# Reshaping a minibinder for a Nocardia primase/polymerase

The starting design was an 82-residue helical minibinder, modelled against a DNA primase/polymerase bifunctional N-terminal domain-containing protein from Nocardia.

Starting binder: SIAYRKFLKVLARGLVGPYSAKEFIELARKHLTKKDVEEVMSPEGKKNFKDYVSKHPKELRGILKKLFSDLEKALKKGAFNN

Target, possibly a single domain: MNVEKLRTVEDWVAFYRHEYTLPVTERGGFVMLPVTSRIGVVHLPTVRAERVRHCLTEQGTAGPMLARQIRWSFLVVPDSRPGVQVLDVLNRLDIGIPGVGSAVMLPTGLGRWTREGCHWVVPPSRDNELPPLSVVITTALAVGAGGED

Predicted structure:
């Protein structure tokens, strides 16, 4: 499908579903990806997210990554539910894991400038090989952001 | 090393999920051979693990050390023997 011909939100929903195999829906004029038991999201602060991208790329396990205003969103397989001790640390580090039933907004455009204010750093593909949530979280915990514990 | 990379994936699930020692060892047995665990428990593997632990927030280091200890105990008890 030619991206230059995508005009409406409905066009973009079809594009995401067909070309990226992501089960998006339209909500209020935006393309939304529901968080489910099969596709989850981890939000990381930008500096930490850049370090995690480097590590995952070196390991050959990088999946789609979306830059927002002050955090990146990583698409993951939800292979674990973090326990209280891990959640407390994640909260301290401003790392978010939206729950099943929530949704995240995706850009209507493949460039850096979109009306949603977010863009793909690592775009999806037709055959998305998503890293496990546990791997993304442990990587995020191990990289530190400029000497943070 | 291939064994250490496999171990880190198992360790990630053990750290993030609230697994009992038994559940963690069952998970480890699904993904790691005896040779893998022996390599992880080698002097070089133990040095790599110590460095890995030091990179984590202090609050989580005890959990990581316990998971490693549980794996070592399980190896010694023959949990990875066929």
């Amino acid at each position: 499908m030619n991206v230059e011909k995508l005009r409406t939100v409905e066009d973009w929903v079809a594009f995401y579903r067909h070309e990226y195999t992501l089960p998006v829906t339209e909500r209020g004029g935006f393309v939304m990806l529901p968080v489910t038991s099969r596709i989850g999201v981890v939000h990381l602060p930008t500096v930490r997210a850049e370090r995690v991208r480097h590590c995952l790329t070196e390991q050959g396990t990088a999946g789609p990554m979306l830059a927002r205003q002050i955090r990146w969103s990583f698409l993951v397989v939800p292979d674990s539910r973090p326990g209280v001790q891990v959640l407390d640390v994640l909260n301290r580090l401003d790392i978010g894991i939206p729950g099943v039933g929530s949704a995240v907004m995706l850009p209507t455009g493949l460039g850096r400038w979109t009306r949603e204010g977010c863009h793909w750093v690592v775009p999806p593909s037709r055959d998305n090989e998503l890293p496990p949530l546990s791997v993304v979280i442990t990587t995020a915990l191990a990289v530190g952001a400029g000497g943070e514990d | 090393s291939i064994a250490y990379r496999k171990f880190l994936k198992v360790l990630a699930r053990g750290l993030v999920g609230p697994y009992s020692a038994k559940e963690f060892i069952e998970l480890a047995r699904k993904h790691l051979t005896k040779k893998d665990v022996e390599e992880v428990m080698s002097p070089e593997g133990k040095k790599n693990f110590k460095d890995y632990v030091s990179k984590h927030p202090k609050e989580l280091r005890g959990i990581l050390k316990k998971l490693f200890s549980d794996l070592e105990k399980a190896l010694k008890k023959g949990a990875f023997n066929n």

On the binder's first helix, Ala12, Leu15 and Val16 lay against the target helix bearing Ser134 and Thr138, with Arg13 and Val16 reaching the target loop from Asp79 to Gly83. Binder Lys55, His56, Pro57, Leu60 and Ile63 covered target Gln85, Val86, Val89, Leu141 and Ala142, while binder Glu59 paired with target Arg92.

Nothing was assayed: all structures and binding effects were computed. Each variant was compared with the template, the best design up to that point.

## p.Ala12Glu and p.Leu15Ile

With p.Ala12Glu and p.Leu15Ile, the binder was predicted to grip the target far worse. Both original residues had touched target Thr138, and the variant had no reliable placement. Glutamate may have crowded a tight space, though isoleucine's different branching could also have mattered.

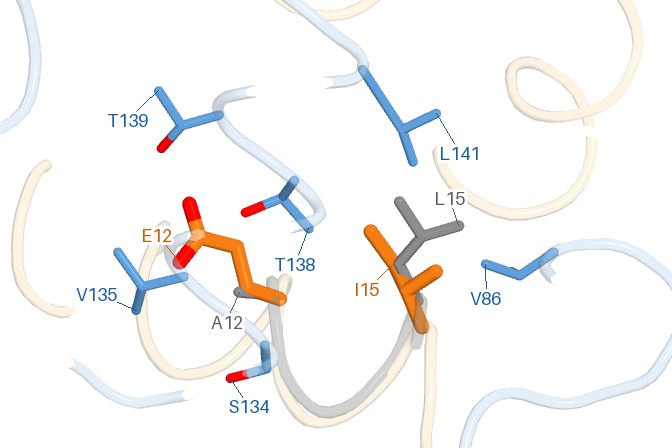
The p.Ala12Glu and p.Leu15Ile variant laid onto the template's pose, with old side chains gray, new ones orange and target residues, including Ser134, Val135 and Thr138, blue. Dashes in these pictures mark polar contacts in a single prediction; only those that persist from model to model count as bonds in the text.

## p.Ala12Phe and p.Ile63Gln

The variant with p.Ala12Phe and p.Ile63Gln was expected to bind much more weakly than the template. Binder Ala12 had nestled against target Ser134, Val135 and Thr138, and Ile63 against target Gln85. Docking became uncertain, perhaps through the ring's bulk, the loss of isoleucine's packing, or both.

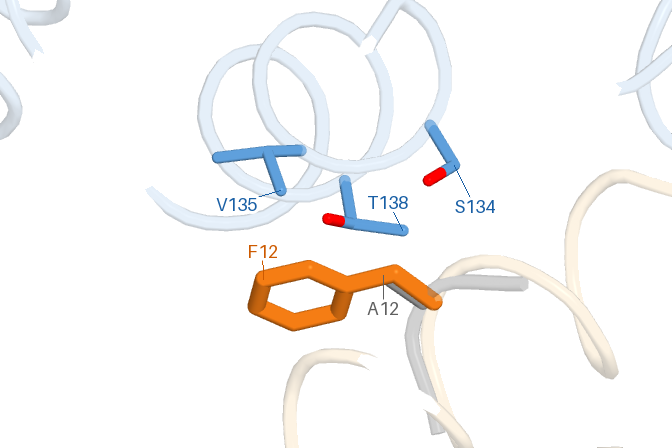
The p.Ala12Phe replacement beside target Ser134, Val135 and Thr138.

## p.Leu60Tyr

With p.Leu60Tyr in place, modelled binding was far weaker. Leucine had rested on the hydrophobic target residues Val86, Val89 and Leu141. No dependable pose emerged for tyrosine, whose larger ring and polar tip probably suited that patch poorly.

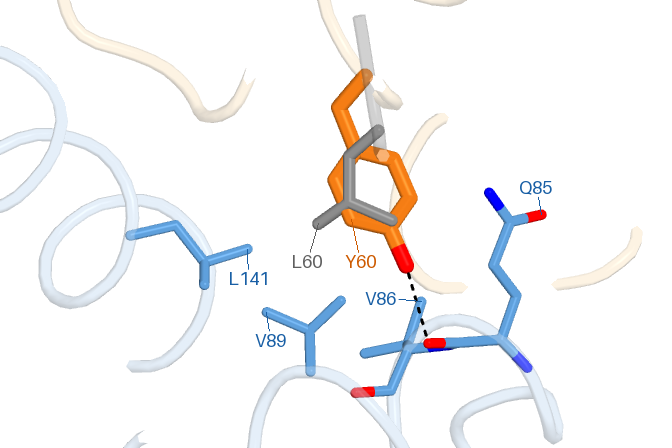
The p.Leu60Tyr replacement with target Gln85, Val86, Val89 and Leu141.

## p.Asn48Arg

With p.Asn48Arg, the predicted grip was about the same. Neither side chain at this position on the binder's fourth helix touched the target consistently, which likely explains the indifference. The template kept asparagine.

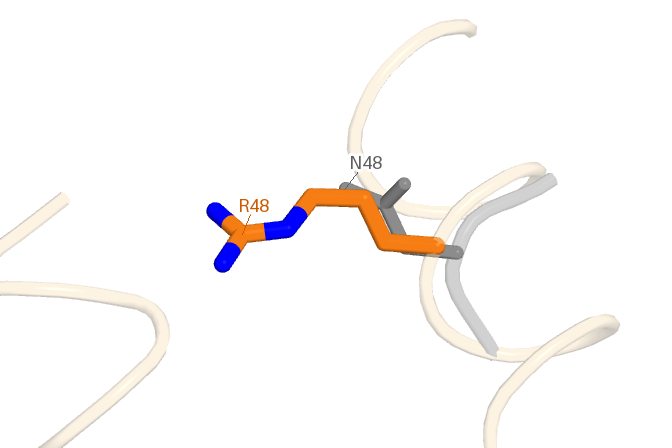
The p.Asn48Arg replacement, with no target residue near enough to draw.

## p.Pro57Val

The p.Pro57Val variant was expected to show far weaker binding. Proline had pressed against target Val89 and Leu141, which valine only grazed. Binder Val16, Lys55 and Leu60 also lost contact with target Ser80, Ala142 and Val86, respectively, suggesting that this loop replacement disturbed the wider fit.

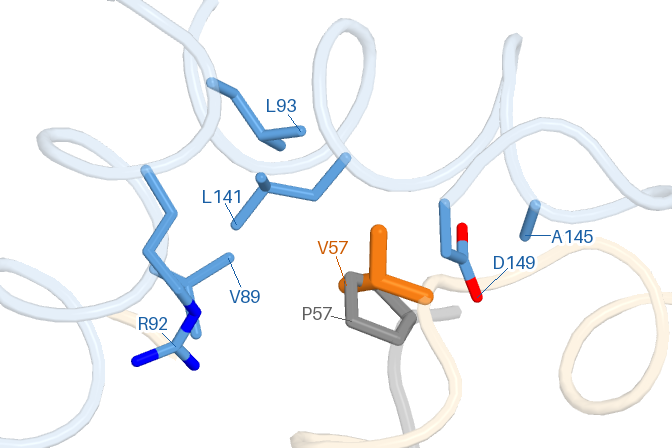
The p.Pro57Val replacement near target Val89, Leu141, Ala145 and Asp149.

## p.Arg13Leu and p.Val16Leu

With p.Arg13Leu and p.Val16Leu in place, computed binding was much weaker. Binder Arg13 had formed a salt bridge with target Asp79, while Val16 had fitted among target Ser80, Pro82, Ser134 and Ile137. The variant could not be placed with confidence; either the lost charge or the extra bulk at position 16 might have been responsible.

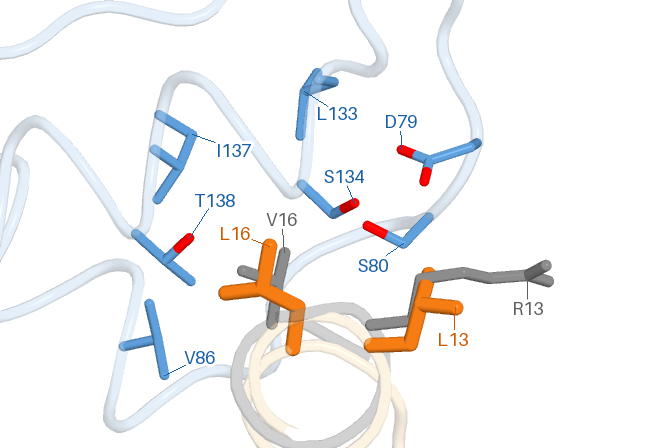
The p.Arg13Leu and p.Val16Leu replacements with target Asp79, Ser80, Ser134 and Ile137.

## p.Leu64Pro

With p.Leu64Pro, the binder was predicted to hold on far worse. Leucine had made no lasting target contact, yet the pose became unreliable. Proline lacks the backbone hydrogen that helices use for bonding, so it may have distorted the binder helix carrying Glu59, Leu60 and Ile63.

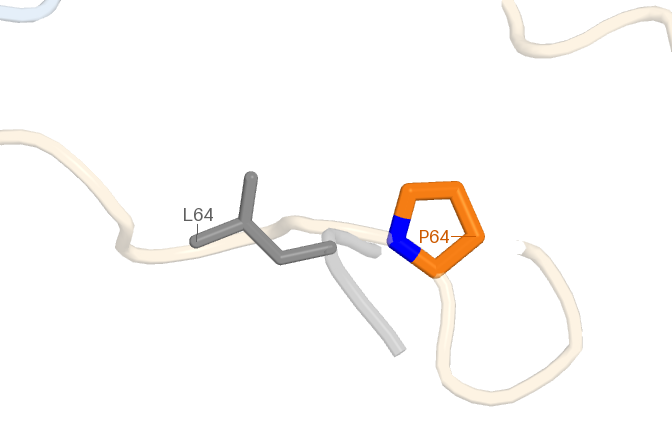
The p.Leu64Pro variant laid onto the template's pose, with no target residue close enough to show.

## p.His56Tyr

The p.His56Tyr variant was expected to bind on par with the template. Tyrosine retained histidine's contacts with target Leu141 and Ala142, adding packing against target Thr138 and a hydrogen bond to its backbone. Meanwhile, binder Ala12 lost target Val135, and binder Leu15 traded target Thr138 for Val86, possibly offsetting the gain. The replacement was not kept.

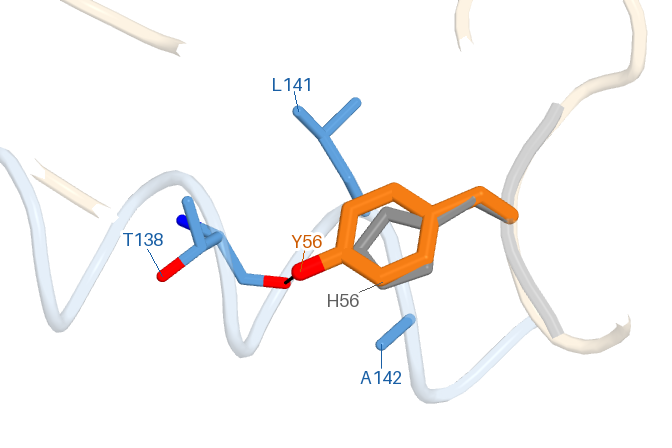
The p.His56Tyr replacement beside target Thr138, Leu141 and Ala142.

## p.Tyr52Ile and p.Lys55Val

With p.Tyr52Ile and p.Lys55Val in place, predicted binding was weaker. Isoleucine lost tyrosine's faint contact with target Thr138, while valine, like lysine, touched target Ala142. Binder His56 came away from target Leu141 and Ala142, a plausible cause that could not be assigned to either replacement alone.

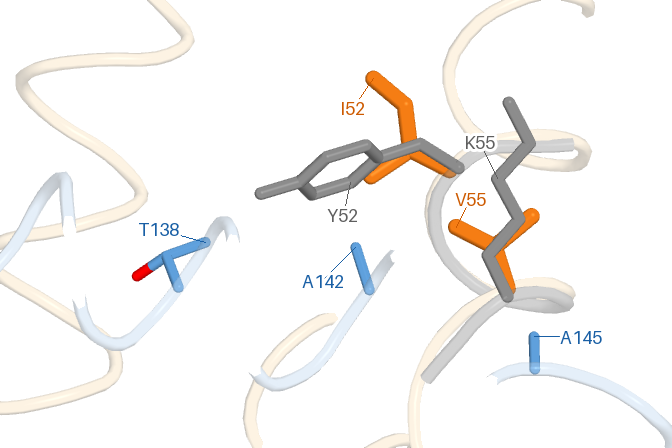
The p.Tyr52Ile and p.Lys55Val replacements with target Thr138, Ala142 and Ala145.

## p.Lys55Ser and p.His56Phe

With p.Lys55Ser and p.His56Phe, the binder was predicted to grip far better. Serine kept the contact with target Ala142 and hydrogen-bonded to its backbone. Phenylalanine covered target Thr138 as well as Leu141 and Ala142, and binder Leu15 shifted from target Thr138 to Val86.

A nonpolar ring plausibly suited this largely hydrophobic surface, but tyrosine had made similar contacts without benefit, so the credit stayed with the pair. This variant became the template.

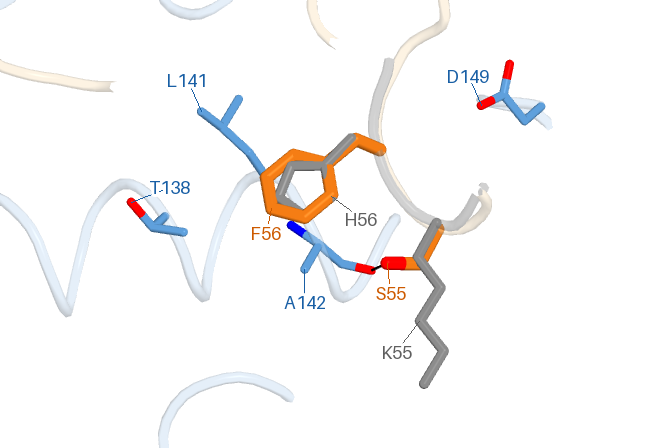
The p.Lys55Ser and p.His56Phe replacements with target Thr138, Leu141, Ala142 and Asp149.

## p.Arg61Met

The p.Arg61Met variant was expected to match the new template's binding. There, binder Arg61 formed a salt bridge with target Asp149, whereas methionine found no regular partner. That bridge to the end of the target chain apparently contributed little. Arginine stayed.

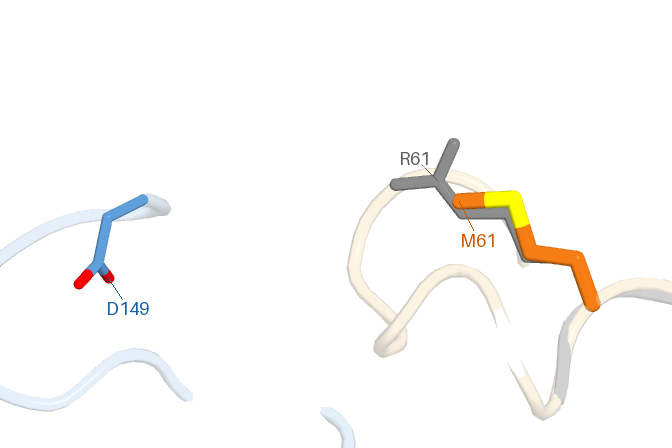
The p.Arg61Met replacement near target Asp149.

## p.Pro57Gln

With p.Pro57Gln in place, modelled binding was about the same. Glutamine preserved the packing against target Val89, reached target Asp149 and exchanged packing on target Leu141 for a hydrogen bond to its backbone. Its flexibility may have allowed a fit that valine missed, although the templates differed. Proline was retained.

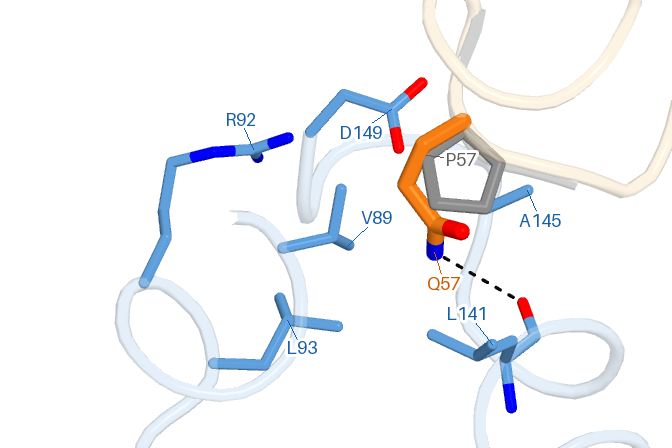
The p.Pro57Gln replacement with target Val89, Leu141 and Asp149.

## p.Lys9Pro

With p.Lys9Pro, the predicted grip improved. Both lysine and proline merely brushed target Val135, so the contacts did not explain this result, a surprising one for proline in a helix. The replacement joined the template.

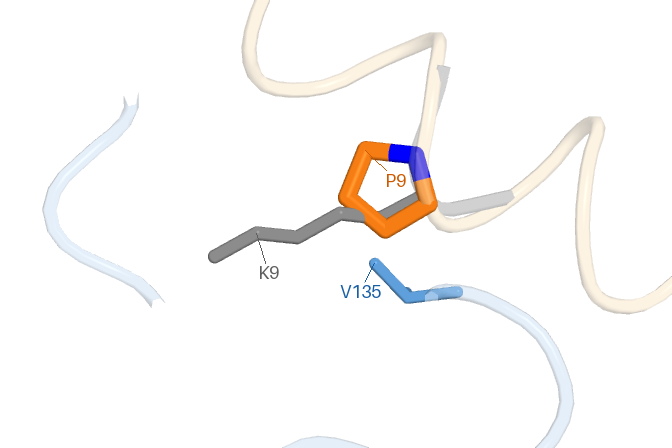
The p.Lys9Pro replacement near target Val135.

## p.Val16Trp and p.Phe56Arg

The variant with p.Val16Trp and p.Phe56Arg was expected to bind far more weakly. Valine had sat against target Pro82, Ser134 and Ile137, and phenylalanine against target Thr138, Leu141 and Ala142. No convincing arrangement remained, perhaps because tryptophan overfilled one site or arginine brought charge to the other.

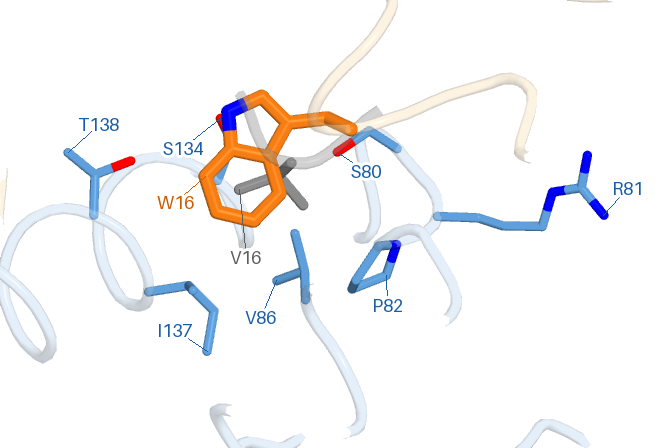
The p.Val16Trp replacement among target Ser80, Pro82, Ser134 and Ile137.

## p.Ala12Leu

With p.Ala12Leu in place, computed binding was far weaker. Alanine's close fit against target Ser134, Val135 and Thr138 gave way to an uncertain pose. Here position 12 changed alone, strengthening the inference that it had little room for a larger side chain.

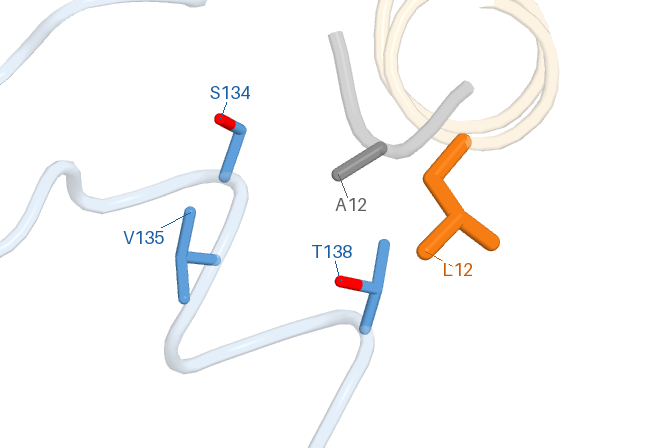
The p.Ala12Leu replacement beside target Ser134, Val135 and Thr138.

## p.Ala12Asp

With p.Ala12Asp, the binder was predicted to grip much worse. Aspartate still touched target Ser134 and Thr138 and hydrogen-bonded to the latter, but lost target Val135. Binder Pro18 also gained contact with target Gly83. The cost of squeezing a charge into alanine's space probably outweighed these additions.

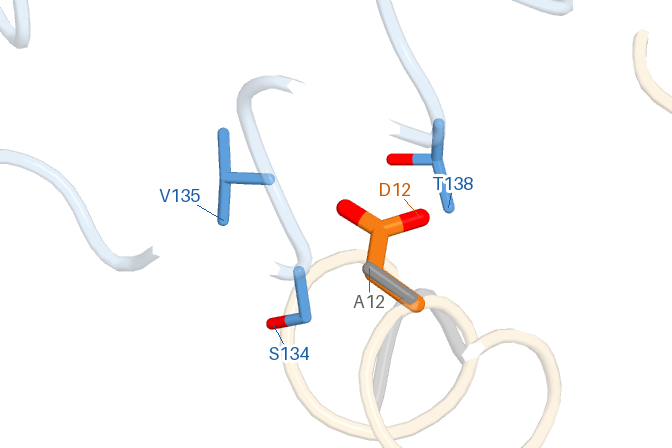
The p.Ala12Asp replacement with target Ser134, Val135 and Thr138.

## p.Phe56Val

The p.Phe56Val variant was expected to show much weaker binding. Valine reached only target Ala142, giving up Thr138 and Leu141. Hydrophobicity alone seemed insufficient without the reach to span this stretch of the target helix.

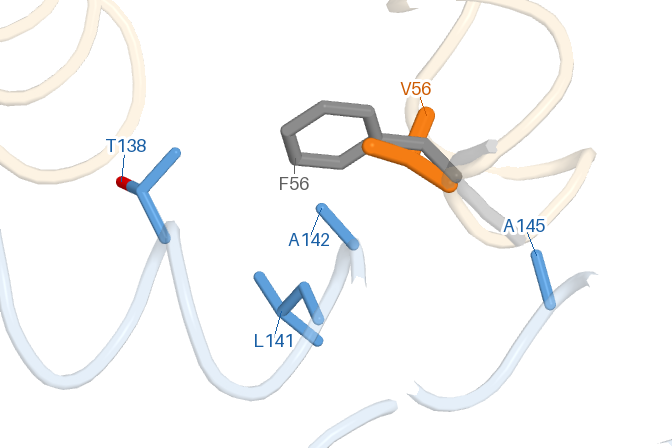
The p.Phe56Val replacement near target Thr138, Leu141, Ala142 and Ala145.

## p.Pro18Glu

With p.Pro18Glu in place, predicted binding was stronger. Proline had only skimmed target Arg81. Glutamate lay against target Gly83, Gln85 and Val86 and hydrogen-bonded to the backbones of target Val84, Gln85 and Val86, while binder Gly17 gained a backbone hydrogen bond to target Ser80.

Target Val84 begins a helix, and a helix's first turn exposes backbone NH groups that suit a negative side chain. Glutamate probably acted as a cap there, and it was carried forward.

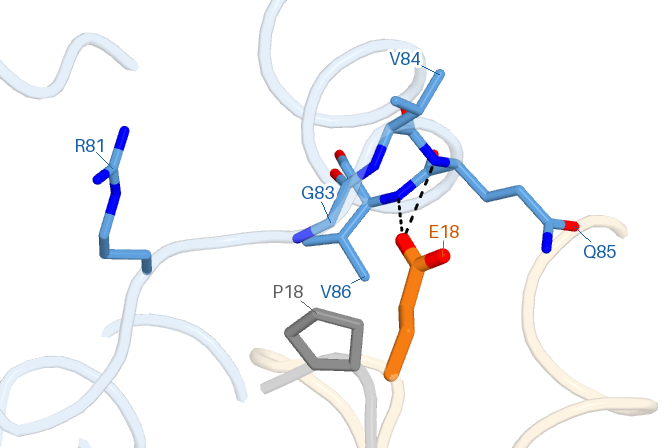
The p.Pro18Glu replacement with target Arg81, Gly83, Val84, Gln85 and Val86.

## The final design: p.Lys9Pro, p.Pro18Glu, p.Lys55Ser and p.His56Phe

The best design combined these four replacements and was predicted to bind far better than the start, with a confidently modelled interface.

Final binder: SIAYRKFLPVLARGLVGEYSAKEFIELARKHLTKKDVEEVMSPEGKKNFKDYVSSFPKELRGILKKLFSDLEKALKKGAFNN

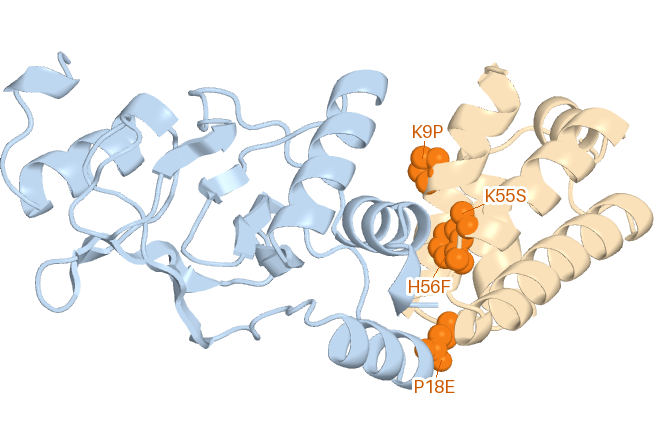
The whole final complex, with the target pale blue, the binder pale orange and side chains that differ from the start as orange spheres.

## What this target wants

The predictions favored compact side chains on the binder's first helix: Ala12 against target Ser134, Val135 and Thr138, and probably Val16, which was never changed alone, against target Pro82 and Ile137. They also favored an acidic Glu18 at the start of the target helix bearing Val84.

Across target Val86, Val89, Leu141 and Ala142, they favored hydrophobic cover from binder Phe56 and Leu60, with proline or glutamine at 57. Binder Ser55 was favored together with Phe56, although its hydrogen bond was absent from the final model, and binder Pro9 helped for no evident reason.

The predictions argued against bulk or negative charge at binder position 12, valine at 56 or 57, tyrosine at 60 and proline at 64.